# Nanobody variants against a Bacteroidales virulence protein

The target was a virulence protein from Bacteroidales.

Target sequence: MDRGIITISDTGTVFMPAISVWMTQPEIADLFGVYCSDIRKAIRSIYKAHEADEQETMRCISNDDRTSMDVYSLEMVINIAFRLRSRESLYFRQHLMRVLHPDNKNTDCLLLYMTGYKERMLFS

Starting nanobody, numbered sequentially along its chain: QVQLQESGGGLVQAGGSLRLSCTTSGFTGFILILSWFRQAPGEEREFVGVILVINGGTDYADSVKGRFTISRDNAKNTFYLQMNSLKTEDTAVYYCAARGLRLSESGQLMRIDYWGQGTQVTVSS

Modelled complex:
């Protein structure tokens, strides 16, 4: 199965694939510049809190060598980004915020509450 | 097809309670934000409250803080607006609105917004 993989350049540019995102834990760890253990903890926390539906956000796919791997959807990658404090996760969240709130003059206060986005803006 | 459907509106006496539901279906992207708005006759649409799907965080307009609560039931793709201590000035058509993301065919993240049809809430004295 062809899989879309997100990457972030050294300068913070986010590259979105043209096909559906399905990423392994190591690929997500590389994306956000963290350890696989950080990704595993985030995934457990997200599912325990019922913040994503496992049936909709995870698939198990077979490799050519008869091994299998778990891959996670764009929704799960986004959820994970909001649980991390890495520089790469900040770049990714900022990219999402530019898409979600291109005009912040409206009464659209929702973006102020996206997992503490306002507080994280103060860290810059 | 993406559909937002409100239900639970009706007539209630002041001081009473009512729970509105917003059921989401057919959404092909990822909903990040669900909001409730209301509009009384002759008035502009007013923000009521919001829930961030990512972490369950909520916020409310000052006029309803302490009286209204938004919650979510992921098993049913349903969001709730619990309205307590209702006042006559809460009379309005209540709308849920969803904002999410999807990936376009060209690999761009696209914001998508959907609105429900609204449900009437009437608070009598």
């Amino acid at each position: 199965m062809d899989r879309g993989i997100i990457t972030i350049s050294d300068t913070g540019t986010v590259f979105m694939p043209a096909i559906s995102v399905w990423m392994t834990q190591p690929e997500i760890a590389d994306l956000f510049g963290v350890y696989c253990s950080d990704i595993r903890k985030a995934i457990r926390s997200i599912y325990k809190a019922h913040e994503a539906d496992e049936q909709e956000t995870m698939r198990c796919i077979s490799n050519d060598d008869r091994t299998s791997m778990d891959v996670y959807s764009l929704e799960m990658v986004i959820n994970i980004a909001f649980r991390l404090r890495s520089r790469e996760s900040l770049y990714f969240r900022q990219h999402l915020m530019r898409v979600l709130h291109p005009d912040n003059k409206n009464t659209d206060c929702l973006l102020l509450y996206m997992t503490g986005y306002k507080e994280r803006m103060l860290f810059s | 097809q993406v559909q937002l459907q409100e239900s639970g509106g009706g007539l209630v006496q002041a001081g009473g309670s009512l729970r509105l539901s917003c059921t989401t279906s057919g959404f092909t992207g990822f909903i990040l934000i669900l909001s409730w708005f209301r509009q009384a006759p002759g008035e502009e649409r007013e923000f009521v409250g919001v829930i961030l799907v990512i972490n369950g965080g909520t916020d409310y307009a000052d006029s309803v803080k302490g009286r209204f609560t938004i919650s979510r039931d992921n098993a049913k793709n349903t969001f709730y607006l619990q309205m307590n201590s209702l006042k006559t000035e809460d009379t309005a058509v209540y709308y849920c609105a969803a904002r999410g993301l999807r990936l376009s065919e060209s690999g761009q993240l696209m914001r998508i917004d959907y609105w429900g049809q609204g449900t009437q809430v009437t608070v009598s004295s």

All structures and outcomes described here were computed, and none was measured in an experiment.

## 1. Glu105Ile and Gly107Leu

Both substitutions lay in the binder's CDR3, where Glu105 grazed target Ala18 and Gly107 skimmed target Met16, Pro17 and Ala18. The variant was predicted to bind worse than its parent, the starting design, which was retained. No reliable pose emerged, so contacts could not show which substitution was responsible.

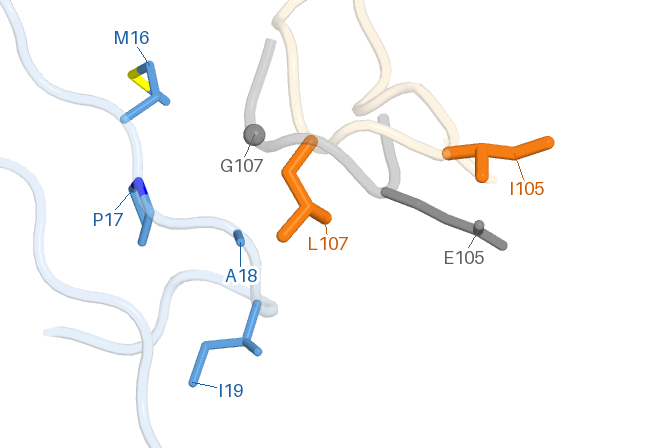
Glu105Ile and Gly107Leu are laid onto the parent's pose near target Met16 to Ile19, with old side chains gray, new ones orange and target residues blue. These views use one predicted model apiece and draw its polar contacts as dashes; some don't hold up in repeat predictions, and the text doesn't count them.

## 2. Phe30Ile

Phe30, in CDR1, rested against the target's helical residues Glu75 and Ile78. With isoleucine there, predicted affinity was essentially unchanged, and the parent stayed. Ile30 kept Glu75 and traded Ile78 for Leu74, suggesting that this patch did not require an aromatic ring.

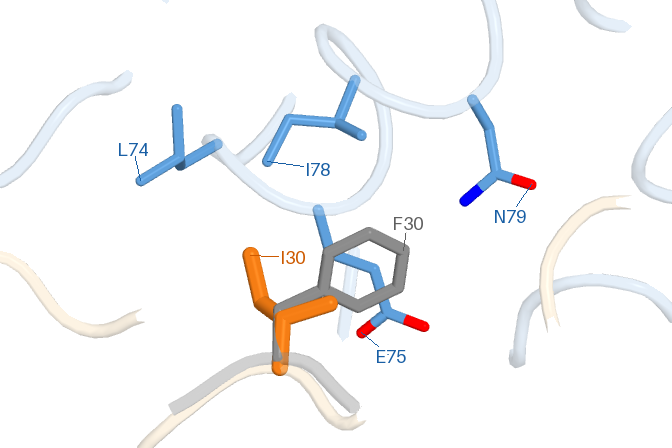
Phe30Ile is shown beside target Leu74, Glu75, Ile78 and Asn79.

## 3. Arg111Met

The binder's Arg111, in CDR3, lay against target Leu100. Methionine was expected to reduce affinity greatly and was not kept. The variant could not be placed with confidence. Methionine is also long and flexible, so arginine's charged end may have mattered, although its contact with leucine did not explain why.

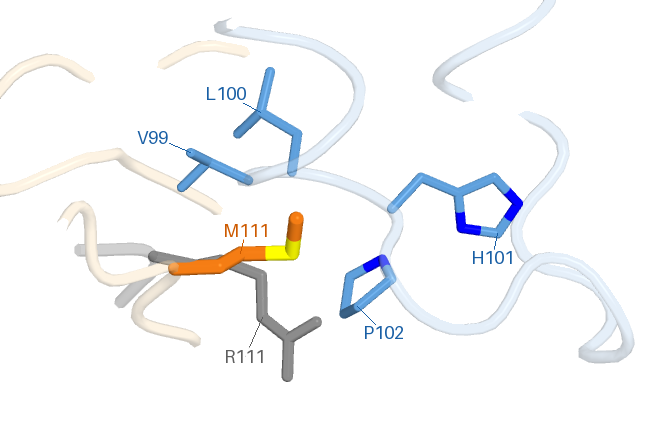
Arg111Met is laid onto the parent's pose near target Val99 to Pro102.

## 4. Phe30Trp, Leu52Val and Arg111Lys

In the parent, Phe30 met target Glu75 and Ile78, Leu52 of CDR2 met target Tyr113 and Met114, and Arg111 met target Leu100. Predicted to bind worse, the variant was set aside. Its pose was uncertain. Each substitution preserved chemical class while altering shape, but their effects could not be separated.

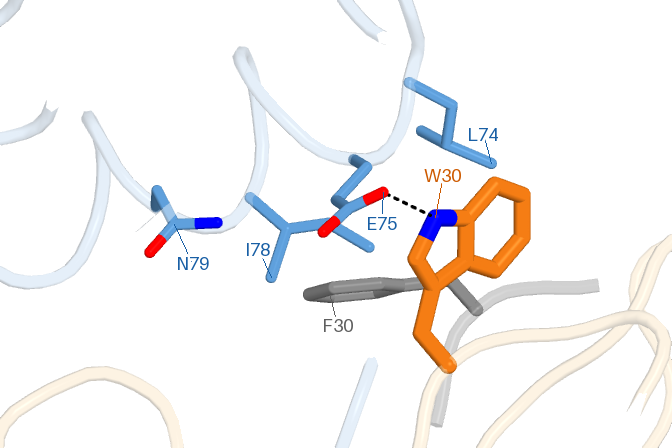
Phe30Trp appears with target Leu74, Glu75, Ile78 and Asn79.

## 5. Leu101Val

Leu101, in CDR3, pressed on the target's helical Val99 and Leu100. The valine variant was predicted to bind far better and became the parent.

The pose shifted, and Val101 sat against target Leu96 and Leu100. In CDR1, Phe30 gained contact with target Leu74, and Leu32 with target Leu96. The shorter side chain probably let the nanobody settle more snugly, improving the fit of a second loop.

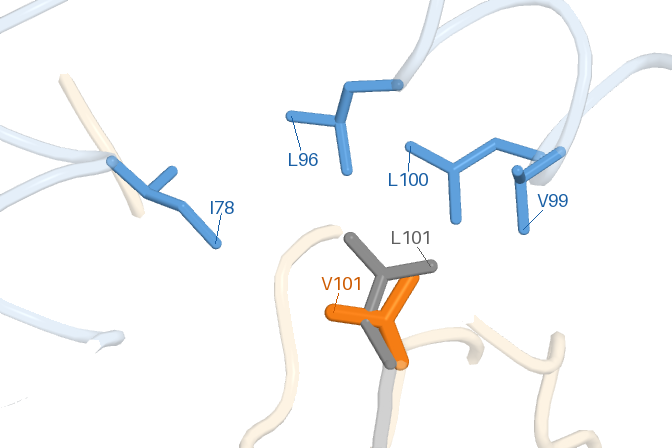
Leu101Val is shown among target Ile78, Leu96, Val99 and Leu100.

## 6. Leu52Ile, Gly100Ala and Glu105Tyr

Binder Leu52 now leaned on target Met114, while Gly100 and Glu105 in CDR3 brushed target Leu100 and Ala18, respectively. Together the substitutions were expected to reduce affinity, and none was carried forward.

In an altered pose, Ile52 moved to target Met121, Ala100 had no stable partner, and Tyr105 only grazed Ala18. Binder Leu103 gained target Pro17, but Val101 lost target Leu100, which may have been the more valuable contact.

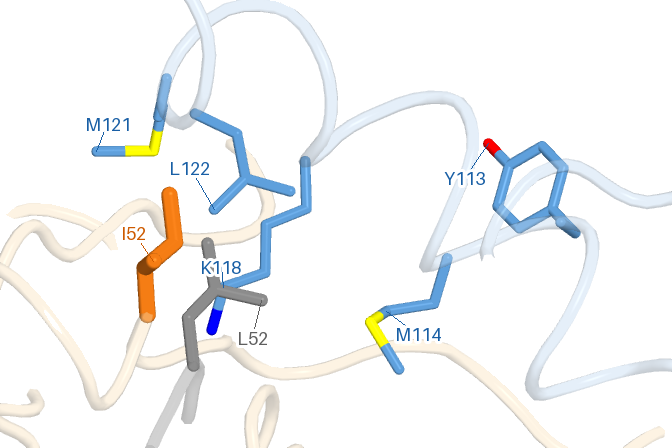
Leu52Ile is drawn with target Tyr113, Met114 and Met121.

## 7. Arg111Met

In the Val101 parent, Arg111 contacted both Val99 and Leu100 of the target. The methionine variant was again predicted to bind far worse and was dropped. It had no dependable pose, suggesting that the improved fit nearby had not relieved the need for arginine.

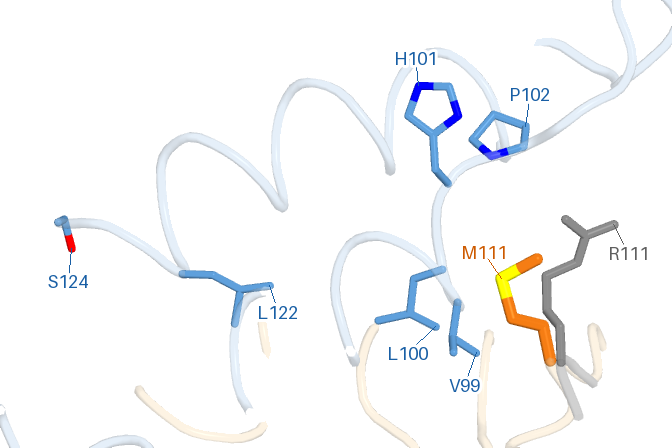
Arg111Met appears beside target Val99 to Pro102, Leu122 and Ser124.

## 8. Val53Thr and Met110Leu

Val53, in CDR2, had no consistent target contact, and Met110, in CDR3, just reached target Val99. The pair was expected to enhance affinity, and both substitutions entered the parent.

The pose shifted, with Thr53 lightly touching target Glu51 and binder Leu110 still only brushing Val99. A hydroxyl group may suit the surroundings of an acidic residue, but such faint contacts did not explain the gain or assign it to either substitution.

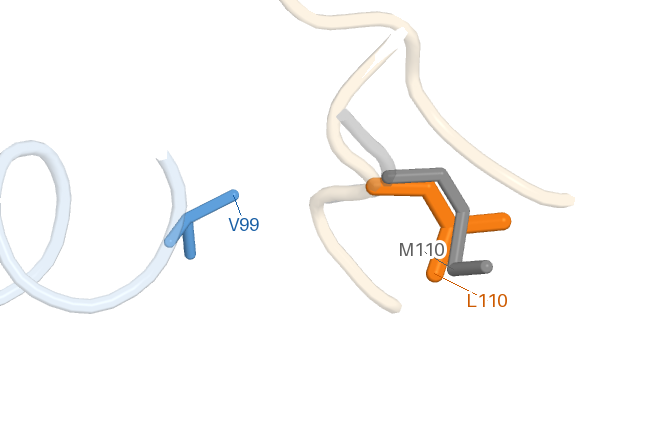
Met110Leu is shown next to target Val99.

## 9. Asn55Tyr and Arg111Trp

Asn55, in CDR2, skimmed target Glu51, and Arg111 rested on target Val99 and Leu100. With both made aromatic, the nanobody was predicted to bind far worse, so the parent stood. No trustworthy pose was obtained. Losing arginine could have sufficed, leaving the effect of tyrosine unknown.

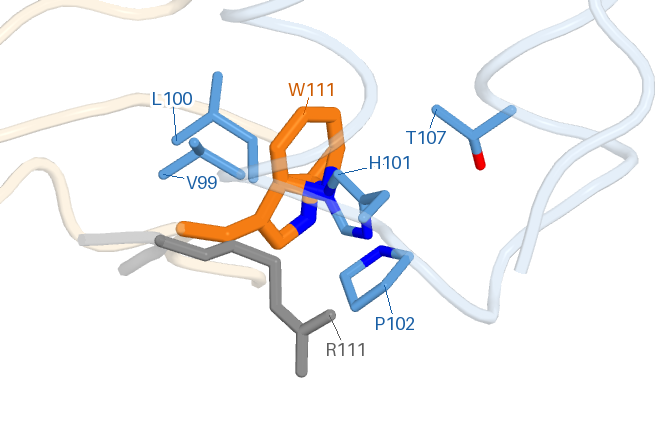
Arg111Trp is drawn near target Val99 to Pro102 and Thr107.

## 10. Arg111Val

Valine replaced the binder arginine that lay across target Val99 and Leu100. This was expected to reduce affinity sharply, and arginine was retained. The pose was unresolved. As with methionine, a hydrophobic side chain was apparently not enough, even opposite hydrophobic partners.

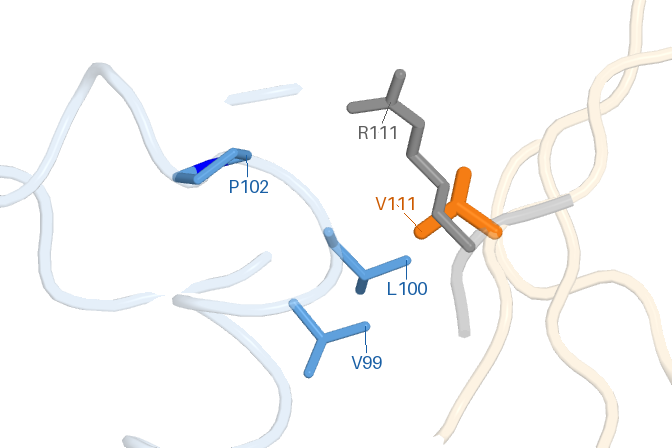
Arg111Val appears with target Val99, Leu100 and Pro102.

## 11. Gly100Trp

The binder's Gly100 made only glancing contact with the target's Leu100. The tryptophan variant was predicted to bind far worse and was discarded.

Despite its size, Trp100 still hardly touched Leu100, while the pose moved and Arg111 lost target Val99. The added bulk, or the loss of glycine's backbone freedom, probably disturbed CDR3.

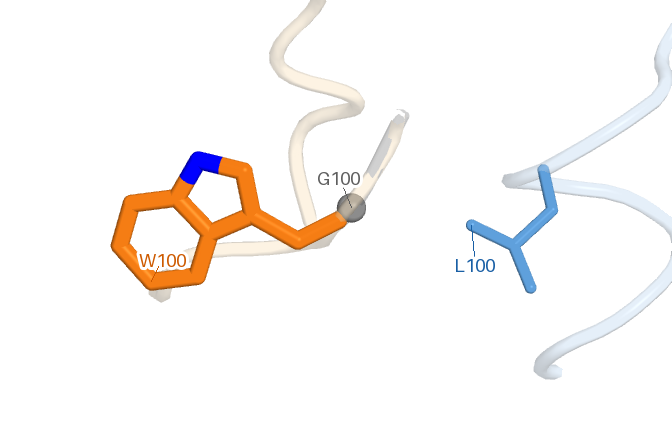
Gly100Trp is shown beside target Leu100.

## 12. Phe30Ile, Asn55Gly and Gly57Ile

Phe30 covered target Leu74, Glu75 and Ile78, while Asn55 and Gly57 in CDR2 grazed target Glu51 and Arg120, respectively. The combination was predicted to bind better and became the parent.

In a shifted pose, Ile30 kept Leu74 and Glu75, and binder Ile54 picked up Ile78. The Gly55 backbone formed a hydrogen bond to Glu51, and Ile57 brushed target Tyr113. Glycine's flexibility may have permitted that bond. Because Phe30Ile alone had been neutral in an earlier parent, the CDR2 substitutions seemed the likelier cause, though neither was isolated.

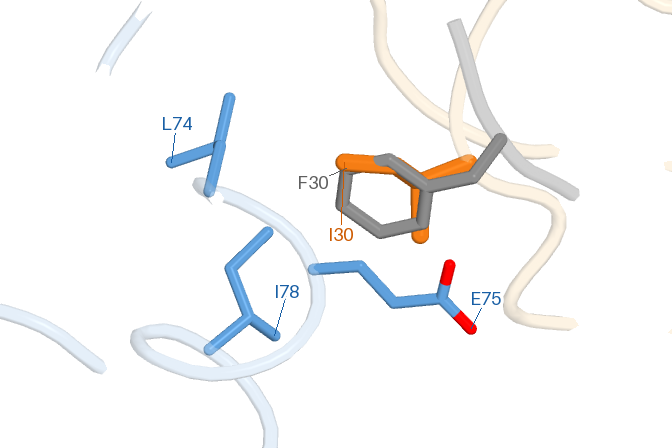
Phe30Ile is drawn against target Leu74, Glu75 and Ile78.

## 13. Gly100Ser and Leu110Ile

Binder Gly100 and Leu110 lightly touched target Leu100 and Val99, respectively. Replacing them was expected to reduce affinity, so the parent was kept.

Both light contacts persisted, and binder Leu103 even gained target Pro17, leaving the decline unexplained. A need for glycine's flexibility would fit all the variants at position 100, but Leu110Ile could also have contributed.

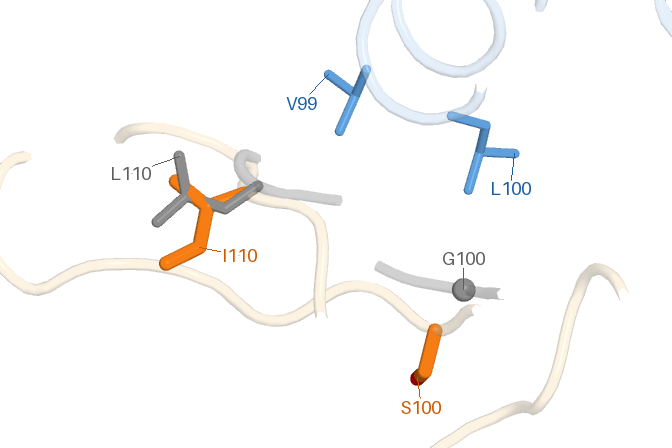
Gly100Ser and Leu110Ile appear with target Val99 and Leu100.

## 14. Ile57Lys, Val101Leu and Arg111Leu

Ile57 skimmed target Tyr113, Val101 engaged target Leu96 and Leu100, and Arg111 engaged target Val99 and Leu100. This variant was predicted to bind far worse and was not adopted. It lacked a credible pose. Reversing Leu101Val and removing arginine were both plausible causes, while the role of lysine remained unknown.

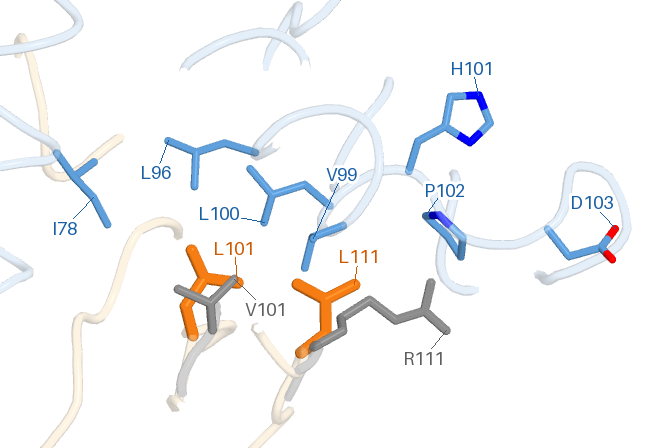
Val101Leu and Arg111Leu are shown near target Ile78, Leu96, Val99 and Leu100.

## 15. Leu103Phe

Leu103, in CDR3, sat against Met16 in a target loop. Phenylalanine was expected to reduce affinity greatly, and leucine stayed.

Phe103 kept Met16 and also reached target Ile19 and Leu74, but the pose shifted. Accommodating the ring may have compromised the wider fit despite the added contacts.

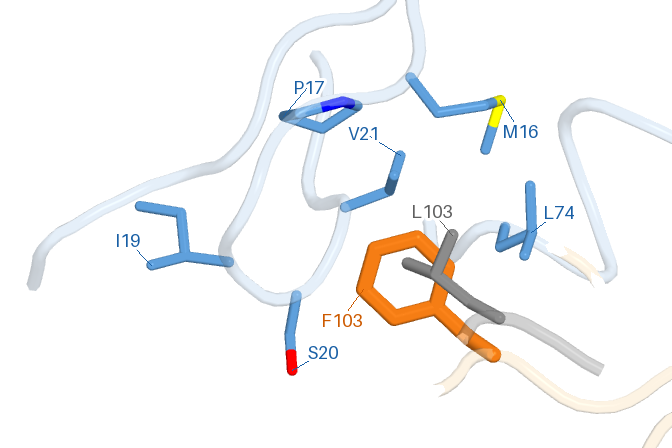
Leu103Phe is drawn among target Met16, Ile19 and Leu74.

## The best design

Variant 12 ranked highest and was predicted to bind far better than the starting nanobody, with a confidently modelled interface. It carried Phe30Ile, Val53Thr, Asn55Gly, Gly57Ile, Leu101Val and Met110Leu.

Final sequence: QVQLQESGGGLVQAGGSLRLSCTTSGFTGIILILSWFRQAPGEEREFVGVILTIGGITDYADSVKGRFTISRDNAKNTFYLQMNSLKTEDTAVYYCAARGVRLSESGQLLRIDYWGQGTQVTVSS

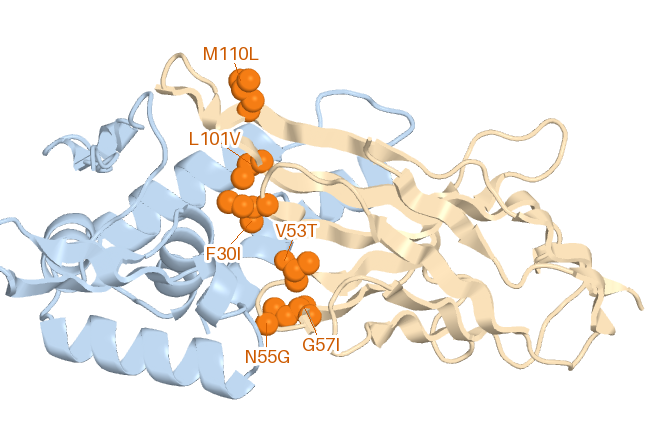
The final complex is shown with the target pale blue, the binder pale orange and the substituted side chains as orange spheres.

## What this target wants from a binder

The predictions favored a largely aliphatic surface against the target's helices. Target Leu100 was central, contacted by binder Leu32, Arg99, Val101 and Arg111, with Arg99 also hydrogen bonding to its backbone. Around this core, Ile30 met target Leu74 and Glu75, Ile33 met target Leu110, Leu52 met target Tyr113 and Met114, and Ile54 met target Ile78, Asn79 and Phe82. Binder Leu103 and Leu109 covered target Met16.

The clearest predicted preferences lay in CDR3: valine over leucine at 101, arginine at 111, glycine at 100 and leucine over phenylalanine at 103. Position 30 accepted isoleucine or phenylalanine. Thr53, Gly55, Ile57 and binder Leu110 were favored only in combinations, with the first two facing target Glu51. The predictions argued most strongly against exchanging Arg111 for a hydrophobic residue and against adding bulk at binder positions 100, 101 and 103.